# Mutating a minibinder against a RelE/ParE family toxin

Target, a type II toxin-antitoxin system RelE/ParE family toxin from Xanthomonadaceae: MTALEFHPEALAEFESAVRHYEQQQTGLGGRFATAVEAAITSVLDAPLTWPILERDVRRRLTRVFPYAILYSVESETILVLAIMHCHQKPGYWLSRAGA

Starting binder, 94 residues: MELEKLKKDDADFIFVYIEAKDKNSNDSFVMEIFRDEDGRFVVVSYRIDKDGEEHILMKGAFDEINEVTLRLFLRLFKSMGVEFDFEVKFKFRR

Computed backbone of the complex, before any changes:
């Protein structure tokens, strides 16, 4: 079973987005969290099938919400680099991907 | 700092320890929260098989622990097809 690891900034992005949606409407943060969970689960199920965005970083879109899971596959570990709003400037996460 | 395996004897302060058993396999599933040597909070979840071998499932590090992120870890843990017959044990530092 492939281990799942999160970059701390990806977790911070996730928390911030959940709070944002919950402030818009009660329960919306929970629905966003569910969409993120489903996207990450699909990455775990088939880590190499989702499109490469840049270098060895792949992108899996969430359903309904304008967010994407950016991740890399390293040996037997999936590293989630970002939980990124689709309107964010491309590449802001590159420093998280290491060398 | 990279997230590497941390031995329990290196973590003098386990803040949260949750253990549950899978009804079907009798594997134990653990989620631990502890503070590493750099002062960051680390969340690790793993499966202990019947032979006592630990298999890392998830890990992350945080400057601040929050319910939103912990709930994500728990939901992902559950989505791995594990049904808990739980006995929740809390072990707090000192």
């Amino acid at each position: 079973m492939t281990a799942l690891e999160f970059h701390p900034e990806a977790l911070a992005e996730f928390e911030s987005a959940v709070r944002h949606y919950e402030q818009q409407q009660t329960g919306l943060g929970g629905r966003f969290a569910t969409a993120v969970e489903a996207a990450i689960t699909s990455v775990l199920d088939a880590p190499l099938t989702w499109p490469i965005l840049e270098r060895d970083v792949r992108r899996r879109l969430t359903r309904v919400f304008p967010y994407a899971i950016l991740y890399s596959v390293e040996s037997e570990t999936i590293l989630v680099l970002a939980i990124m709003h689709c309107h964010q400037k491309p590449g802001y996460w590159l420093s998280r991907a290491g060398a | 700092m990279e997230l590497e395996k941390l031995k329990k004897d290196d973590a003098d302060f386990i803040f949260v320890y949750i253990e549950a058993k899978d009804k079907n396999s009798n594997d134990s599933f653990v989620m631990e929260i502890f503070r590493d040597e750099d002062g960051r909070f680390v969340v690790v979840s793993y499966r202990i098989d019947k032979d006592g071998e630990e298999h890392i499932l998830m890990k992350g590090a945080f400057d601040e622990i929050n319910e939103v992120t912990l709930r994500l870890f728990l939901r992902l843990f559950k989505s791995m097809g594990v049904e808990f017959d739980f006995e929740v044990k809390f072990k707090f530092r000192r």

The site comprised the target's N-terminal strand (Ala3 to Phe6) and two helical stretches, Pro8 to Arg19 and Gly29 to Asp45. The binder's fourth strand paired with the target strand, and its first helix lay against the target helices. All structures were predicted, and every outcome came from scoring them rather than from measurement.

## Thr69Met and Ser79Lys

In the starting binder, Thr69 touched target Leu11, while Ser79 grazed target Glu37 and Thr41. The candidate outperformed the start by a wide margin in silico and became the best design so far. Met69 lay against target Phe14 and Glu15, and Lys79 met Thr41 and formed a salt bridge with Asp45. Target Glu15 also traded its hydrogen bond with binder Asn66 for bonds to the backbone of binder residues 63 and 64. Either longer side chain could have driven the gain.

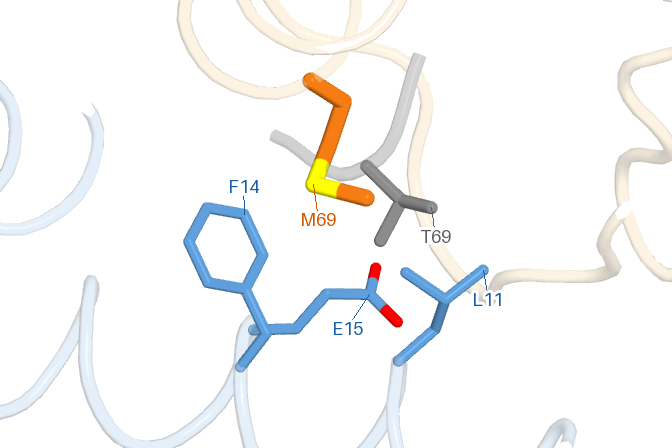
Thr69Met near target Leu11, Phe14 and Glu15, with the old side chain gray, the new one orange and target residues blue. These views use one predicted model apiece and draw its polar contacts as dashes; the text counts only contacts that most of the models share.

## Leu76Thr and Lys79Arg

Binder Leu76 rested on target Phe6 and Ile40, and Lys79 engaged target Thr41 and Asp45. This pair ranked lower than the best design so far and was dropped. Arg79 kept both of lysine's interactions, but Thr76 only skimmed target Leu4, Ile40 and Leu44. A short, polar residue probably underfilled this hydrophobic patch.

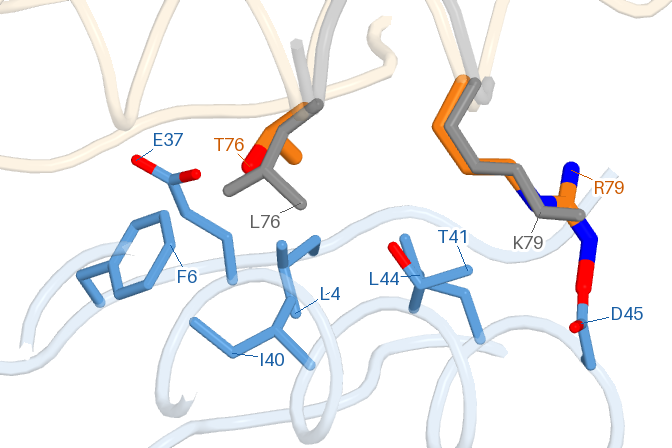
Leu76Thr and Lys79Arg with target Phe6, Ile40, Thr41 and Asp45.

## Met58Val and Lys59Glu

Binder Met58 contacted target Leu4 and Phe6. Lys59 made backbone hydrogen bonds to both and lay alongside target Glu5. The mutations were predicted to be very harmful and were discarded. The backbone bonds survived, but Val58 lost Leu4, and Glu59 put a negative charge near Glu5. Thinner packing and repulsion may both have contributed.

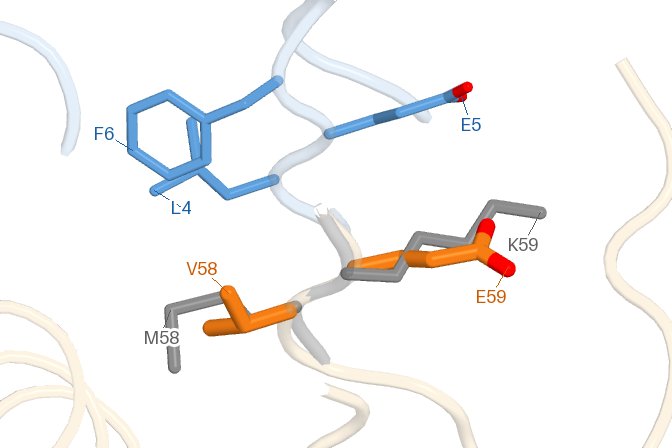
Met58Val and Lys59Glu beside target Leu4, Glu5 and Phe6.

## Phe62Lys and Leu76Trp

Binder Phe62 covered target Leu11, and Leu76 sat on target Phe6 and Ile40. The candidate underperformed badly in silico and was set aside. It could not be placed reliably on the target, so no contacts explained the result. A charge beside Leu11 and excess bulk at binder position 76 were both plausible causes.

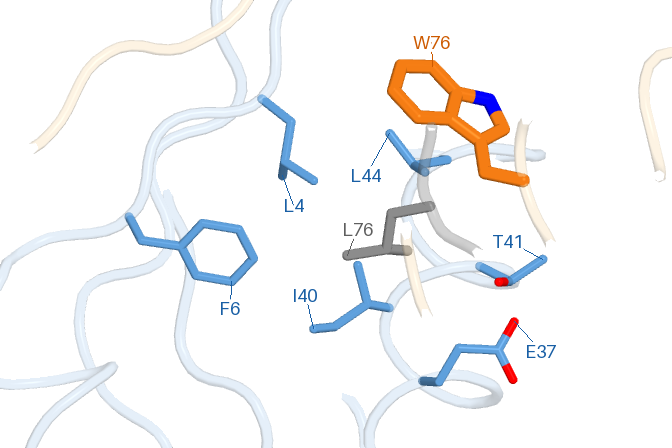
Leu76Trp, laid onto the earlier design's pose, near target Phe6, Ile40 and Leu44.

## Ile65Leu and Leu72Phe

Binder Ile65, in a loop, had no lasting contact with the target, whereas helical Leu72 touched target Phe14 and Glu37. This candidate ranked higher and became the best design so far. Phe72 kept those partners and added target Phe6, Val36 and Ile40, and binder Arg75 gained a hydrogen bond to target Thr34. Leu65 still made no consistent contact, so fuller filling of the hydrophobic pocket by the ring was the likelier reason, though it was not tested alone.

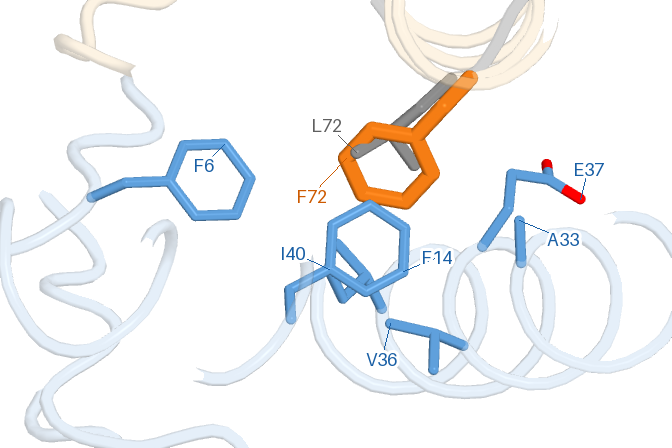
Leu72Phe among target Phe6, Phe14, Val36, Glu37 and Ile40.

## Leu76Trp and Met80Ile

Binder Leu76 now contacted target Phe6, Glu37 and Ile40, while Met80 reached target Ala3, Leu4 and Leu44. The pair ranked far lower and was rejected. Trp76 touched more residues but left Phe6, and Ile80 fell away from the target. Binder Met58, Phe72 and Lys79 each lost a contact too, suggesting that the large ring crowded its neighbors while isoleucine lacked methionine's reach.

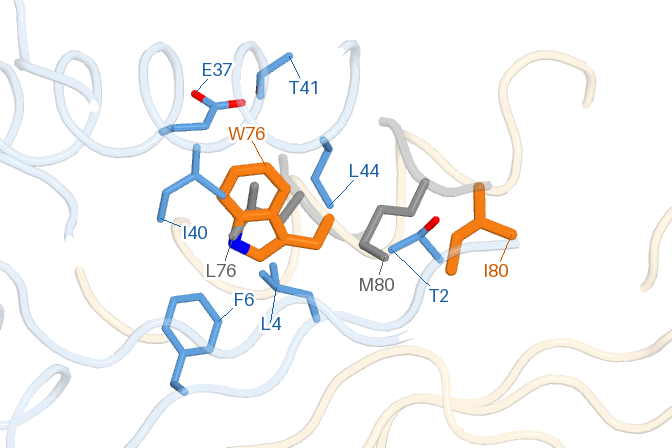
Leu76Trp and Met80Ile with target Leu4, Phe6, Ile40 and Leu44.

## Arg40Met and Arg75Lys

Binder Arg40 brushed target Pro8, and Arg75 hydrogen-bonded to target Thr34 while leaning on Glu37. The mutations were predicted to be harmless but offered no gain, so they were not kept. Met40 made no regular contact, and Lys75 reproduced both of arginine's interactions. Either long, positive side chain apparently suited binder position 75.

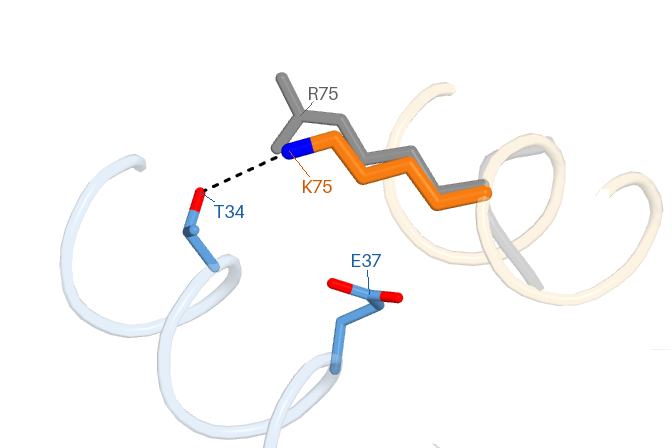
Arg75Lys next to target Thr34 and Glu37.

## Met58Ile and Asp63Ser

Binder Met58 lay on target Leu4 and Phe6. Asp63 bonded to target Glu15 through its backbone, despite their like charges. The candidate ranked about level with the best design so far, which was retained. Ile58 touched its partners only lightly, while Ser63 removed the charge conflict and added a hydrogen bond to Glu15. The effects may have been small or may have cancelled.

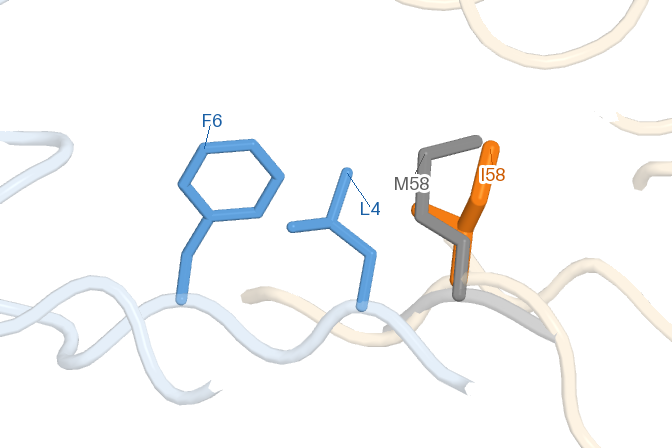
Met58Ile against target Leu4 and Phe6.

## Leu57Pro and Arg75Tyr

Binder Leu57 touched target Met1 and made a backbone hydrogen bond with Leu4, and Arg75 engaged target Thr34 and Glu37. In silico this candidate fell far short, and it was dropped. Pro57 kept leucine's contacts, but neighboring Met58 lost target Leu4 and Phe6, possibly because proline distorted the strand. Tyr75 stayed against Glu37 but gave up the Thr34 bond, another possible cost.

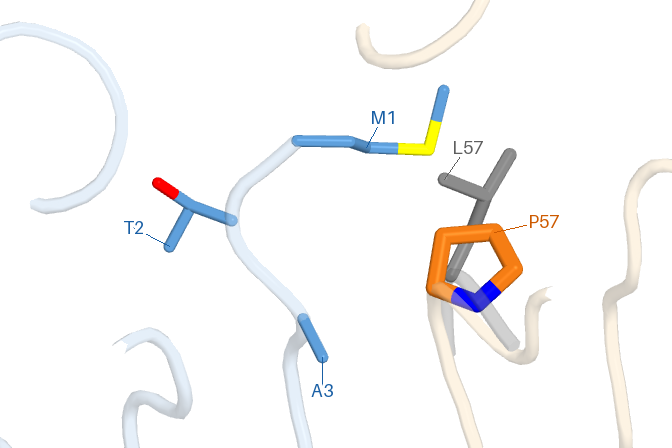
Leu57Pro near target Met1, Thr2 and Ala3.

## Phe13Val and Lys50Ser

Binder Phe13 and Lys50 sat in loops without persistent target contacts. The ranking was essentially unchanged, and neither mutation was carried forward. Val13 and Ser50 also stayed off the interface, which probably explained the indifference.

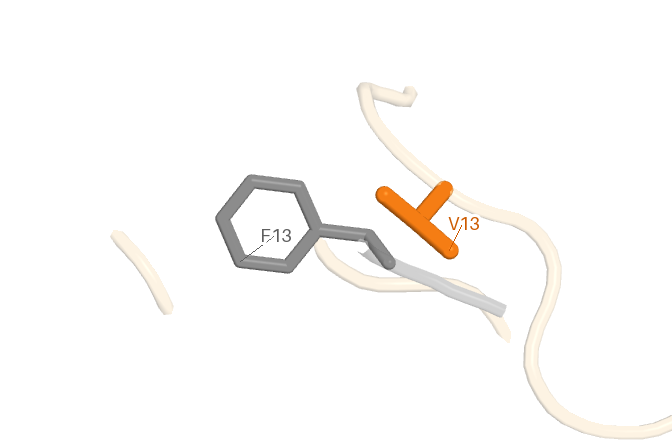
Phe13Val, with the old binder laid onto the new pose and no target residue close enough to draw.

## Phe62Asn and Met69Phe

Binder Phe62 rested on target Leu11, and Met69 on target Phe14 and Glu15. Together the mutations were predicted to be strongly harmful and were not adopted. Asn62 left Leu11 and hydrogen-bonded to Glu15. Phe69 extended to target Val18, which binder Val68 no longer touched, and binder Glu64 gained a salt bridge with target Arg19. The new polar contacts may not have repaid the lost cover on Leu11, or the ring at 69 may have fitted poorly.

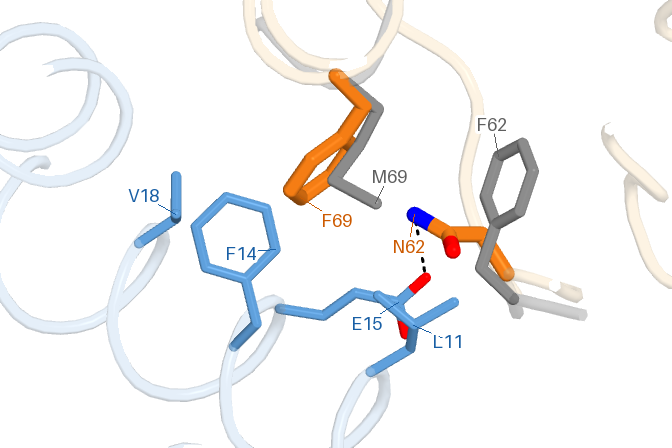
Phe62Asn and Met69Phe with target Leu11, Phe14, Glu15 and Val18.

## Gly60Leu and Phe72Lys

Binder Gly60 lay just within reach of target Phe6 and Leu11, and Phe72 filled the pocket between target Phe6, Phe14, Val36, Glu37 and Ile40. The candidate ranked far lower and was discarded. Its position on the target was too uncertain to read contacts from. Lysine would bring a charge to a largely nonpolar pocket, and leucine might not fit where glycine had been.

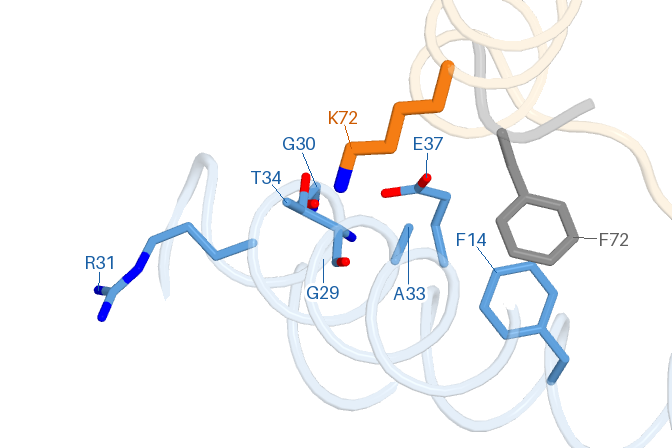
Phe72Lys, laid onto the earlier design's pose, near target Phe14, Ala33, Thr34 and Glu37.

## Glu64Arg and Phe72Val

The backbone of binder Glu64 bonded to target Glu15, and Phe72 occupied its pocket. This pair underperformed heavily in silico and was left behind. Val72 touched target Phe14, Ala33 and Glu37 but no longer Phe6, Val36 or Ile40. Arg64 approached the like charge of target Arg19, and the backbone bonds to Glu15 disappeared. An underfilled pocket and a disturbed loop were both likely costs.

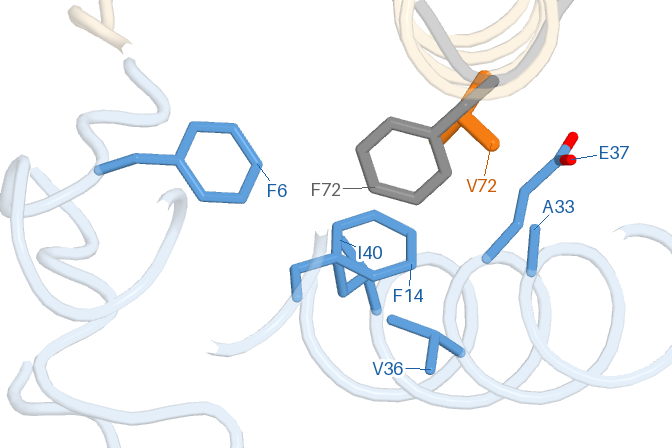
Phe72Val with target Phe6, Phe14, Val36 and Ile40.

## Gly60Ile and Phe62Asn

Binder Gly60 made glancing contact with target Phe6 and Leu11, and Phe62 covered Leu11. The prediction marked the pair as very harmful, and it was rejected. Ile60 pressed against Phe6 and Asn62 touched Leu11, but the binder settled in a different position, losing the backbone bond from Lys59 to target Phe6. Added bulk at 60 may have pried the strands apart, although Asn62 had also appeared in an earlier low-ranking candidate.

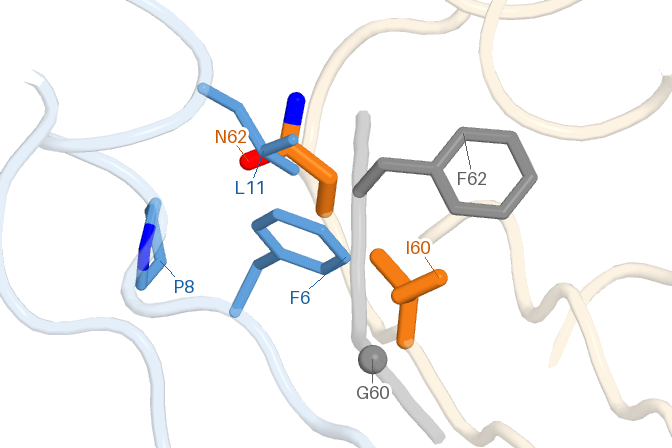
Gly60Ile and Phe62Asn near target Phe6, Pro8 and Leu11, with the old binder laid onto the new pose.

## Ala61Val and Asp63Arg

Binder Ala61 grazed target Pro8 and Leu11, and Asp63 made its backbone bond to target Glu15. The candidate ranked neither higher nor lower to any real degree and was not kept. Val61 remained peripheral, and Arg63 preserved the bond without forming a salt bridge. The backbone at 63 seemed to matter more than its charge.

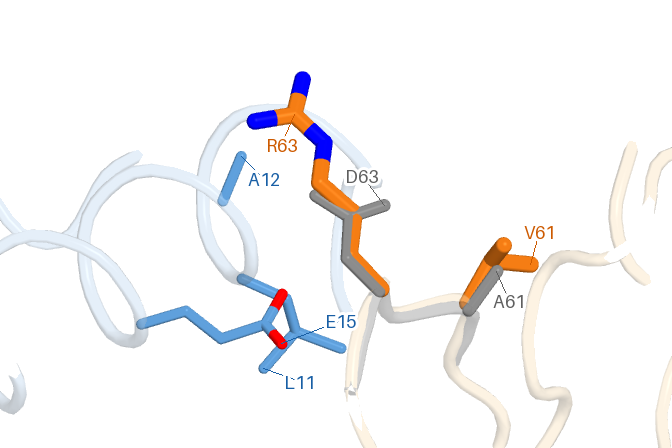
Ala61Val and Asp63Arg near target Leu11, Ala12 and Glu15.

## Asp63Ser and Phe72Trp

Binder Asp63 sat beside target Glu15, and Phe72 spanned the pocket from target Phe14 to Ile40. These mutations ranked far below the best design so far and were dropped. Ser63 bonded to Glu15 as in the earlier level-ranking candidate, making Trp72 the likelier cause. It reached target Leu11 and the backbone of Ala33 but lost Val36 and Glu37. Binder Val68 and Phe73 lost their contacts with target Val18 and Leu11, consistent with an oversized ring.

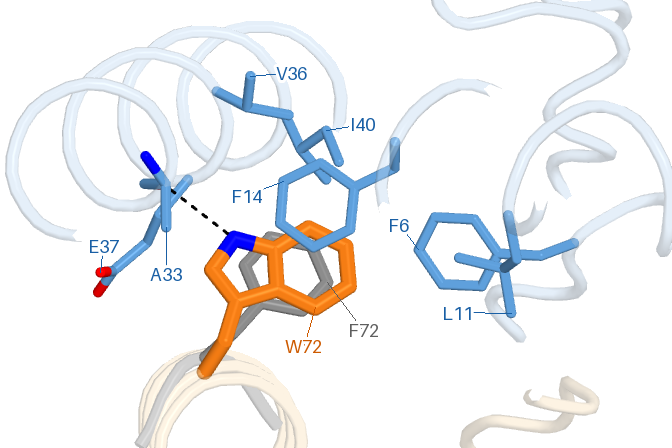
Phe72Trp among target Phe6, Leu11, Phe14, Ala33 and Ile40.

## Lys59Arg and Phe73Val

Binder Lys59 paired with the target strand and lay along Glu5, while Phe73 touched target Leu11. The candidate underperformed in silico and was not retained. Arg59 held the backbone bonds but lost the Glu5 contact, and Val73 no longer reliably reached the target. Either loss could have accounted for the decline.

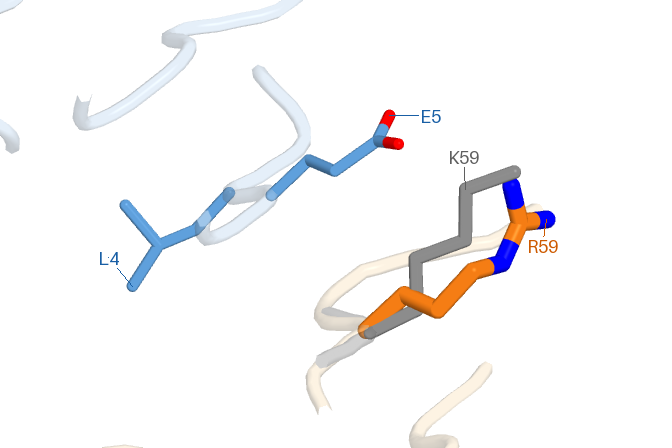
Lys59Arg beside target Leu4 and Glu5.

## Met69Val and Phe72Tyr

Binder Met69 contacted target Phe14 and Glu15, next to Phe72 in its pocket. The changes were predicted to be severely harmful and were discarded. No dependable binding position emerged, leaving the cause open. Valine would shorten the reach toward Phe14, and tyrosine might bury a hydroxyl without a partner.

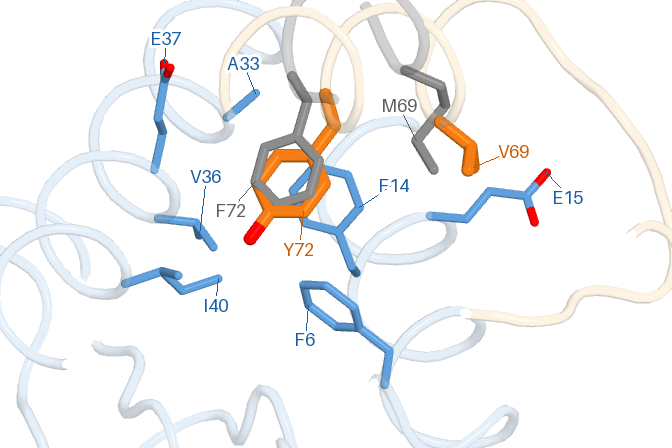
Met69Val and Phe72Tyr with target Phe6, Phe14, Glu15 and Ile40.

## What the target wants from a binder

The best design overall carried Ile65Leu, Thr69Met, Leu72Phe and Ser79Lys. It ranked far higher than the start, with a confidently predicted interface.

Final sequence: MELEKLKKDDADFIFVYIEAKDKNSNDSFVMEIFRDEDGRFVVVSYRIDKDGEEHILMKGAFDELNEVMLRFFLRLFKKMGVEFDFEVKFKFRR

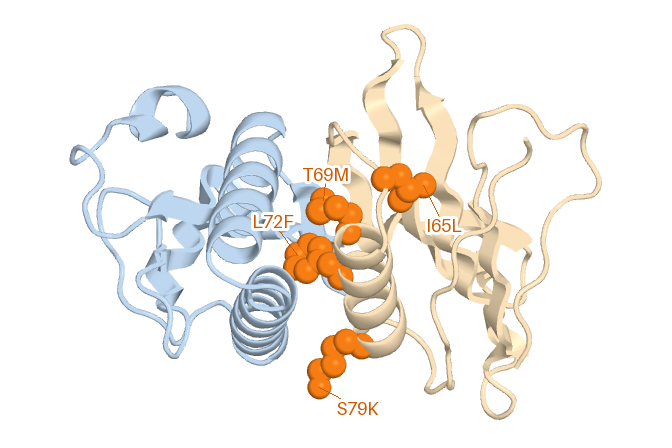
The whole final complex, with the target pale blue, the binder pale orange and side chains that differ from the start as orange spheres.

Because mutations came in pairs, preferences at single positions are inferences. The predictions favor a binder strand whose residues 57 and 59 pair with the backbone of target Leu4 and Phe6. They also favor methionine at 58 (isoleucine was tolerated), lysine at 59 beside target Glu5, and glycine at 60.

On the target's hydrophobic face, the predictions favor closely fitted binder side chains: Phe72 in the pocket lined by Phe6, Phe14, Val36 and Ile40, Phe62 and Phe73 over Leu11, Met69 on Phe14, Leu76 on Phe6 and Ile40, and Met80 reaching Leu4 and Leu44. At the rim, they favor backbone bonds from binder 63 and 64 to target Glu15, arginine or lysine at 75 near target Thr34 and Glu37, and lysine at 79 by target Thr41 and Asp45, although that salt bridge was absent from the final model.

The predictions argue against proline or added bulk in the paired strand, like charges facing target Glu5 or Arg19, small or polar replacements for the hydrophobic residues, and tryptophan at binder 72 or 76.